# Side-chain swaps in a minibinder against a Flavobacteriaceae histidine kinase

The site on this Flavobacteriaceae histidine kinase posed a problem of mixed chemistry. Its helices and nearby loops carried aromatic and aliphatic side chains among acidic and basic ones, so a binder had to cover greasy surface while leaving charged groups with a partner or with access to water.

Target sequence, possibly a single domain of the protein: MITENIQTVQDLKNIHFTTLEWKSSLEFISDEAQFINQLLNSYVFEPNTPNLFERLQEFKEELSVLENDLIILHEHIRSQENKLGGMLECDTISCDEVYLKSIQLLEDEIITFDKKFKSLKSRVFRYAGSILKNKKK

Starting design, a 68-residue minibinder with two helices at the interface: SDEEEEELLELIYIFEKRLEKYEEYMKRKGSKDDDDEFREYKKLLEELIENLIELFEEFREEEEEKEE

Folding the sequences together gives this model.
């Protein structure tokens, strides 16, 4: 009984720490997304590049989808934090199996998002580096 | 043109600052088993910065040749 209460509190502390790490990672990604927007709207690309406008637009659209996903992830994290706070404030301190499952699902969403963002970032940087103006006078 | 050079310098500054933030983030995170992915991202960013610097130096060389 006392051991179960200690384990439940420790599990909730671990979840809180994990969500703080997620928020930090997503804030860093948000800064990177702003930077990528600046790059995609810049004047540094060779204007004679085939399909330049269309390729930049495709990247902007992919980034926009990911930025929407980022907003949704922030909302999901906030929801899980509010539920955690409610369990700690009310005398219903428990590590509900349903809650733990929802946290695992959220973690999977974040991992999937991170892979998509890294893929976009890599493709944008490789494309941008290949079409810089330094190829022509 | 002076405007194109200024824009290029600003972009180089932004990318270099991004690299510094990336390196600081890696130190705080503790550089774990994901080092290969972070190393690849860092390498791509460094290559882009080098290309921008080369472009800037080419603009400088062209300006000097025109003055002669």

Binding was never measured; every structure and outcome here was a computational prediction. Each variant was made from the best design so far.

## Variant 1: E7->V, F15->W, L48->R

These swaps were predicted to be strongly deleterious. In the starting design, binder E7 lay against target Y43, binder F15 against target F35 and L39, and binder L48 against target F125 and A128. The variant could not be placed reliably. A charge on nonpolar surface or an oversized ring may have been responsible.

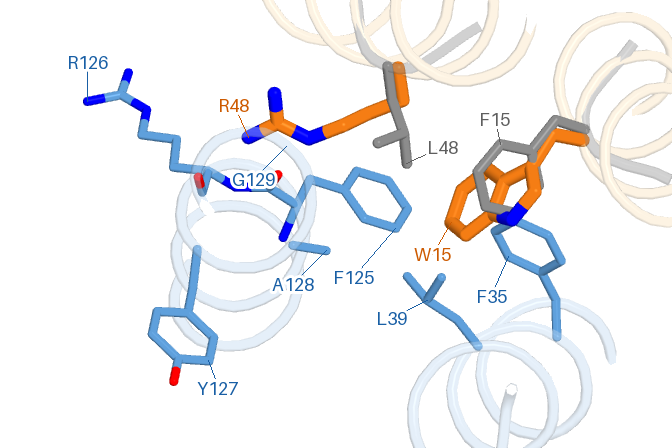
L48->R and F15->W laid onto the earlier pose near target F35, L39, F125 and A128, with old side chains gray, new ones orange and target residues blue. Here and below, any dashes link polar atoms that lie close in one sampled model; the text follows the consensus of the predictions, so the two can differ.

## Variant 2: E10->S, L44->M

The pair was predicted to be neutral and was not kept. Binder position 10 had no persistent contact in either form. Binder L44 had touched target S122, F125 and R126, whereas methionine reached only S122. The salt bridge from binder E40 to target R126 also disappeared, along with some packing elsewhere, which suggested that these contacts were dispensable.

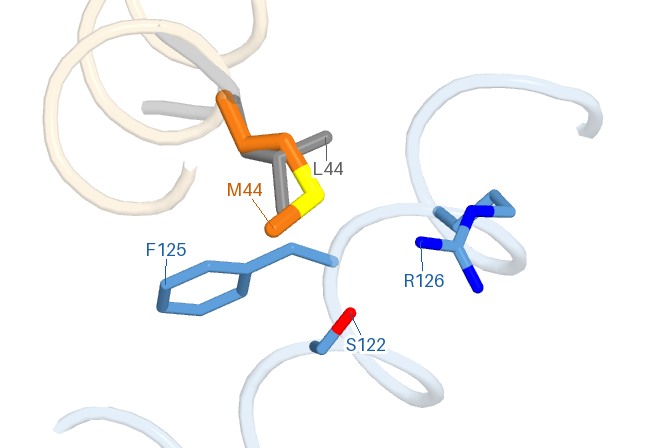
L44->M beside target S122, F125 and R126.

## Variant 3: E37->Q, L52->Y, E62->F

By the score, this variant was inferior to the start, and its binding mode was uncertain. Glutamine removed the charge with which binder E37 had paired with target K118, and tyrosine added bulk where binder L52 had met target L132. Either could have mattered, as could the swap at binder E62, although that residue had no regular partner.

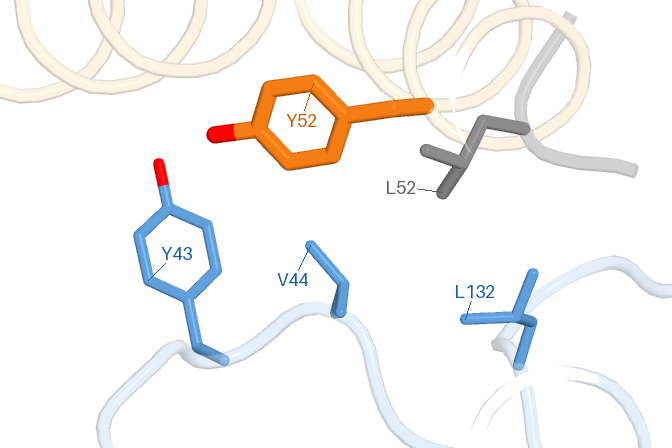
L52->Y near target Y43, V44 and L132.

## Variant 4: F15->N, L44->I

The predicted effect was deleterious, and no dependable complex emerged. Asparagine put a polar amide where binder F15 had covered target F35 and L39, which offer it no side-chain hydrogen bonds. Isoleucine moved the branch of binder L44 closer to the backbone, possibly altering its fit against target S122, F125 and R126.

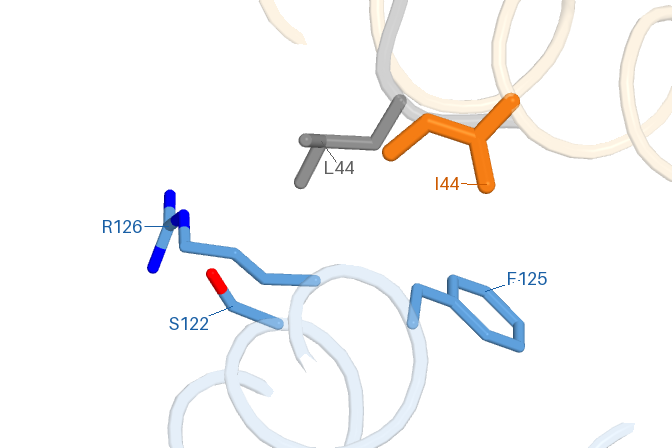
L44->I with target S122, F125 and R126.

## Variant 5: Y25->K, L44->P, L55->P, E58->S

This combination was inferior by the score and left the pose unresolved. Binder Y25 had hydrogen-bonded to target S25 and leaned on target F28, while binder L55 and E58 had met the target loop around N134. The prolines were the likeliest cause, since both fell in the binder's second helix and proline cannot donate a backbone hydrogen bond.

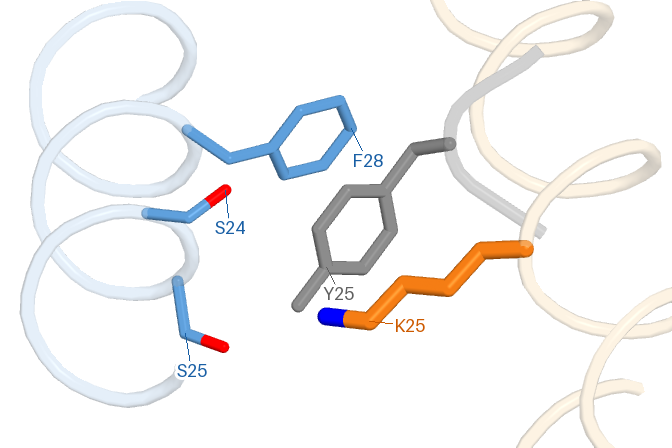
Y25->K next to target S24, S25 and F28.

## Variant 6: F15->Y, L55->V

Together these swaps were predicted to be deleterious. Tyrosine added a hydroxyl to the binder ring facing target F35 and L39, and valine shortened the side chain that had reached target K133 and N134. Without a trustworthy pose, a buried hydroxyl and lost reach remained only possible explanations.

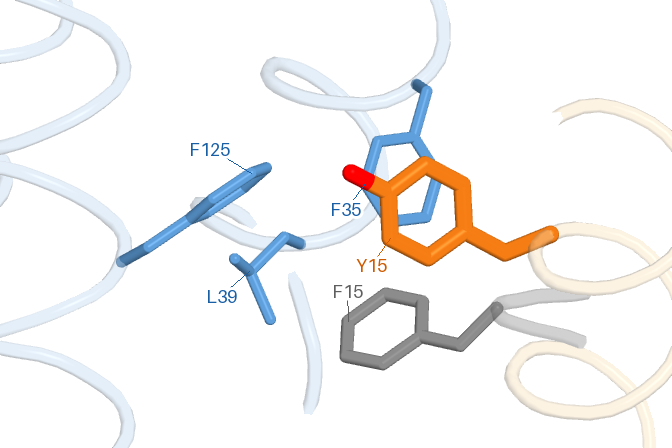
F15->Y laid onto the earlier pose among target F35, L39 and F125.

## Variant 7: Y25->N, E40->K, L48->E

The variant was far inferior by the score, with no convincing placement on the target. It removed the binder ring beside target F28, turned the acidic partner of target R126 into a like charge, and put a carboxylate where binder L48 had covered target F125 and A128. As in variant 1, a large loss accompanied a charge at binder position 48, though neither variant isolated it.

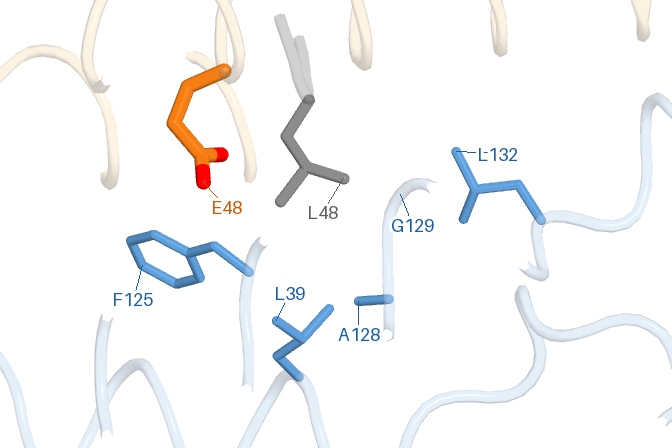
L48->E laid onto the earlier pose near target F125, A128, G129 and L132.

## Variant 8: R18->F, L44->M, L48->I

This set was predicted to be beneficial and became the best design so far. Binder R18 had rested on target D31 and E32, with a hydrogen bond to the D31 backbone. Phenylalanine gave up that bond but met target F28, E32 and F35, so aromatic packing plausibly helped. Binder M44 now touched only target F125, and binder I48 met target L132 in place of F125 and A128. The gain could not be assigned to one swap.

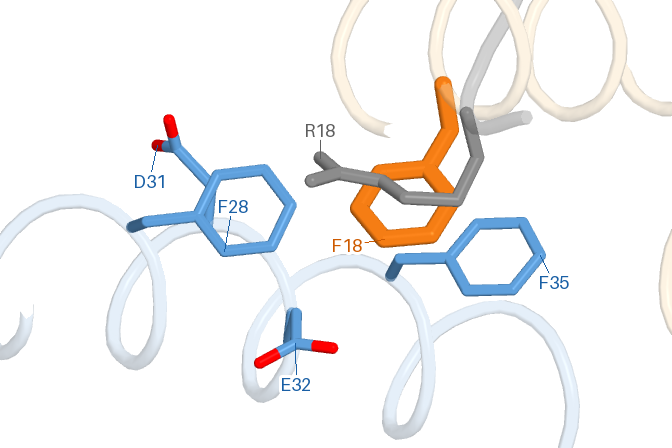
R18->F among target F28, D31, E32 and F35.

## Variant 9: E10->S, Y41->F, E47->Y

The score was essentially unchanged, so the swaps were set aside. Binder F41 kept the tyrosine's contacts with target K121 and F125, suggesting that the hydroxyl was unnecessary. Binder Y47 reached target G129, where glutamate had made no lasting contact, and binder S10 remained unengaged. A hydrogen bond from binder E58 to target N134 was lost.

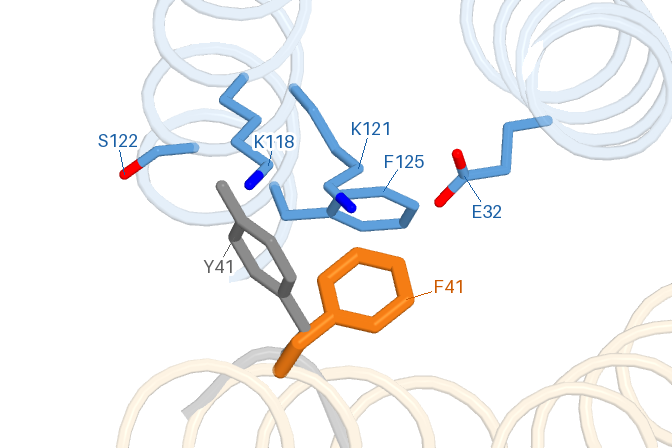
Y41->F near target K118, K121, S122 and F125.

## Variant 10: F15->H, Y41->R

A strongly deleterious effect was predicted, and the binder had no well-defined position. Binder F15 had covered target F35 and L39, and binder Y41 had lain against target K121 and F125. Both replacements were more polar, and arginine may also have been repelled by the target's lysines.

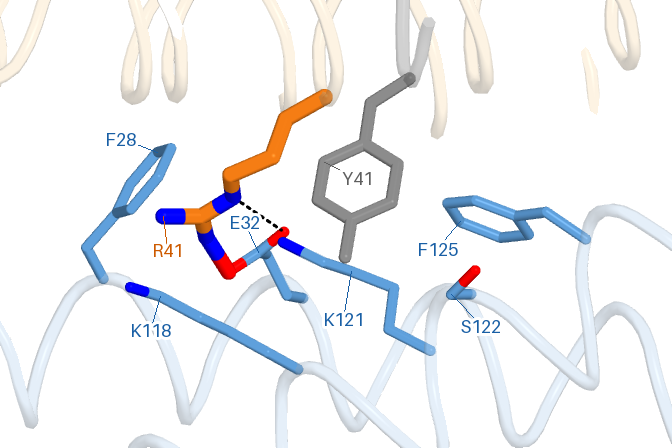
Y41->R with target E32, K118, K121 and F125.

## Variant 11: F15->A, K21->R, Y25->K, Y41->F

This variant was superior by the score, and all four swaps were carried forward. Binder K21 had only grazed target F28 and D31; arginine settled against both and formed a salt bridge with D31, a plausible source of the gain. Binder K25 stayed on target F28 but lost the hydrogen bond to target S25, while binder F41 added target S122.

Binder A15 retained target F35 and released target L39, and binder L11 gained target F35, Q38 and L39. The small alanine may have let the helix settle differently. Binder F18 and L45 lost contact with target F35 and F125, respectively.

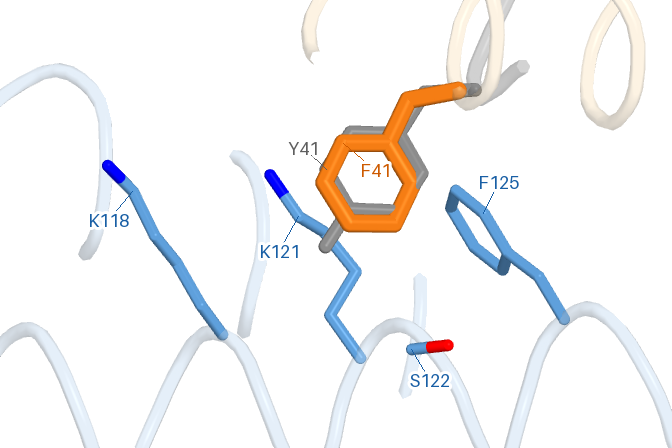
Y41->F beside target K118, K121, S122 and F125.

## Variant 12: L11->E, F41->K

The pair was far inferior by the score to the best design so far and yielded no reliable pose. Binder L11 had covered target F35, Q38 and L39, and binder F41 had covered target K121, S122 and F125. Burying charges in these places would probably have been costly, especially with a new lysine facing a target lysine.

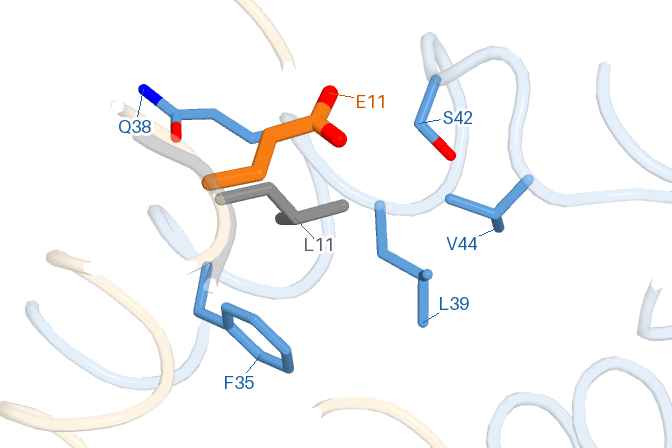
L11->E near target F35, Q38, L39 and V44.

## Variant 13: F18->D, Y22->F, L55->Y

These swaps were predicted to be neutral and were not adopted. Aspartate at binder position 18 lost the ring's contacts with target F28 and D31 and sat near the like charge of target E32. Binder F22 exchanged hydrogen bonds to target E32 and K121 for packing, binder Y55 kept the leucine's loop contacts, and binder F41 left target F125. The contacts did not explain this tolerance, which cautioned against crediting binder F18 alone for variant 8.

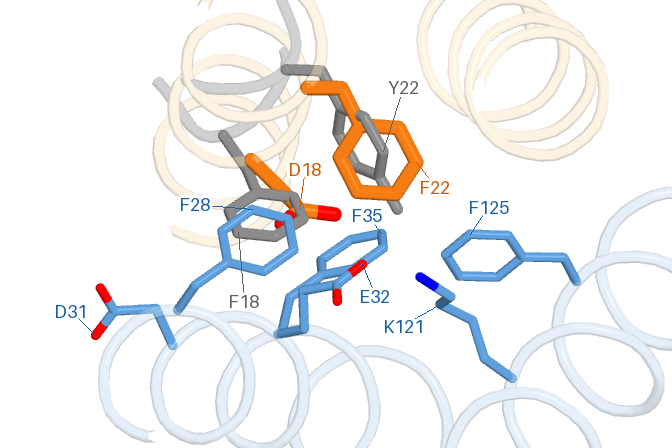
Y22->F and F18->D among target F28, D31, E32 and K121.

## Variant 14: L11->N, F41->Q, E54->P

The prediction was strongly deleterious, with the complex left undetermined. Amides replaced the nonpolar binder side chains facing target F35 and F125, suggesting that even uncharged polar groups suited these places poorly. However, proline could also have disrupted the helix at binder E54, which had only brushed target K136.

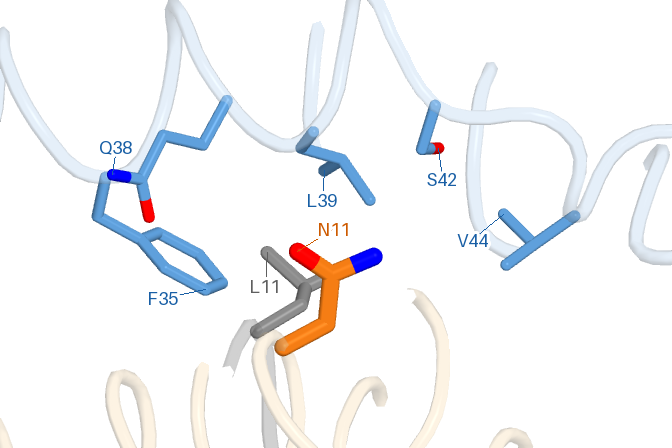
L11->N with target F35, Q38, L39 and S42.

## Variant 15: E37->D, L45->M

By the score this variant was level with the best design so far, which was retained. The shorter acid at binder position 37 kept its salt bridge to target K118 but no longer packed against it. Binder M45 held the leucine's contact with target F35 and added target F125. Both swaps preserved the local chemistry, consistent with the neutral result.

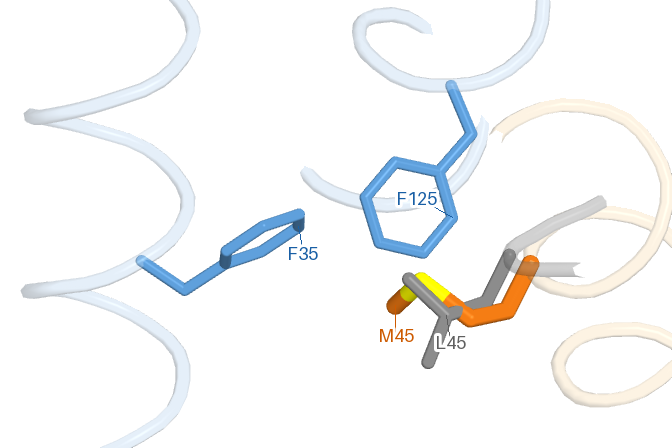
L45->M near target F35 and F125.

## Variant 16: D35->F, E47->Y

This pair was far superior by the score, and both swaps were kept. Binder Y47 gained a contact with target G129, whose lack of a side chain can leave room for a ring. Binder position 35 had no stable contact before or after, while binder F18 regained the target's own F35.

The contacts did not account for so large a gain, since the same tyrosine contact had appeared in neutral variant 9. The intervening swaps, or an indirect effect of D35->F on the binder helix, may have made the difference.

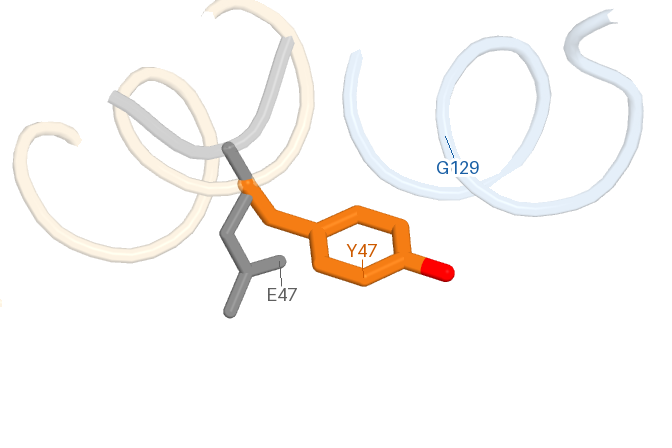
E47->Y beside target G129.

## Variant 17: E37->D, F38->W, K66->A

A beneficial effect was predicted, making this the best design so far. Binder F38 had scarcely reached target F28, and the larger tryptophan packed against it. Binder D37 kept the salt bridge to target K118, and binder position 66 stayed out of steady contact. Elsewhere, binder M44 gained target R126 and binder F59 gained target K135. Tryptophan seemed the likeliest contributor, as E37->D had been part of a neutral pair, but it was not tested alone.

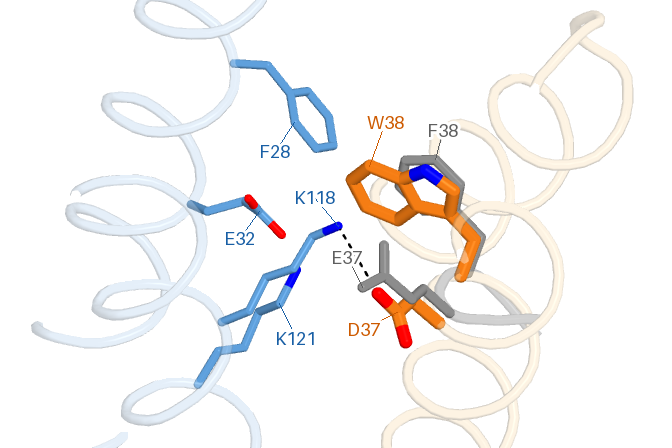
F38->W and E37->D with target F28, E32, K118 and K121.

## Variant 18: E40->M, F41->M, Y47->L, I48->T

The variant was far inferior by the score and was discarded. Binder M41 kept target K121 and S122 but lost K118, binder L47 did not hold target G129, and binder T48 only skimmed target F125 and L132, where isoleucine had rested on F125. Binder M40 lost a marginal contact with target R126, and binder F59 and E62 both released target K135. Thinner packing along the binder's second helix probably explained the decline.

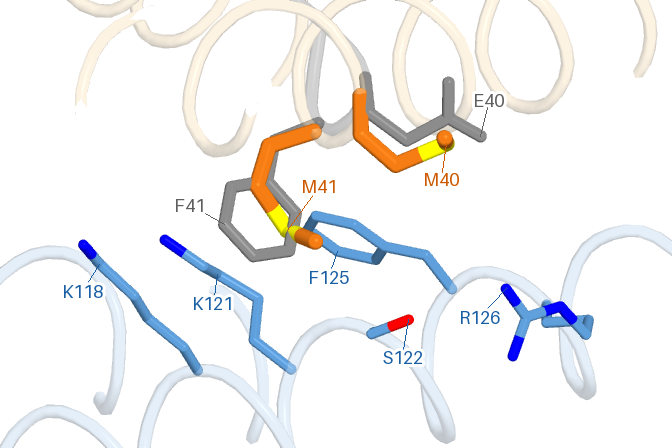
F41->M and E40->M near target K118, K121, S122, F125 and R126.

## The final design and what the predictions favored

Variant 17 was the best overall, far superior to the start by the score and with a confidently predicted interface. It carried F15->A, R18->F, K21->R, Y25->K, D35->F, E37->D, F38->W, Y41->F, L44->M, E47->Y, L48->I and K66->A.

Final sequence: SDEEEEELLELIYIAEKFLERYEEKMKRKGSKDDFDDWREFKKMLEYIIENLIELFEEFREEEEEAEE

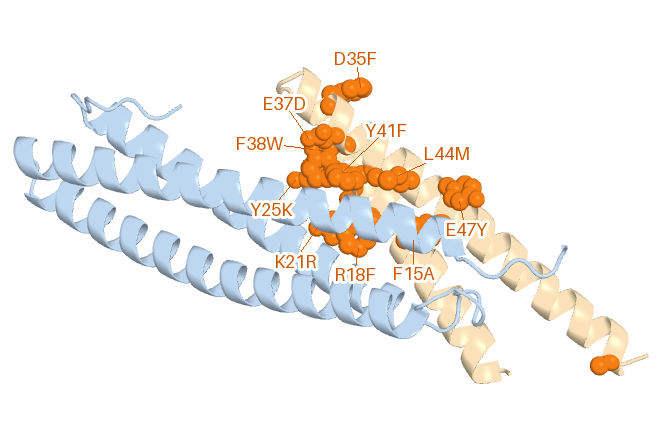
The whole final complex, with the target pale blue, the binder pale orange and side chains that differ from the start as orange spheres.

Because swaps always came in groups, preferences at single positions remained inferences. The predictions favored nonpolar cover for target F28, F35 and F125. Binder L11, I14 and a small A15 met target F35, aromatic binder F18, Y22 and W38 gathered around target F28, and binder M44, L45 and I48 covered target F125. Rings at binder positions 41 and 47 lay against target K121 and G129, respectively, while binder L52, L55 and F59 extended the packing onto the target loops.

Around this core, the favored design matched charges, pairing binder R21 with target D31, binder D37 with target K118, and binder E62 with target K135. Binder positions 10, 18 and 22 appeared comparatively tolerant. The predictions disfavored variants with charged or small polar side chains at binder positions 11, 41 and 48, polar or larger replacements for phenylalanine at 15, loss of the acid at 37, or proline in the second helix.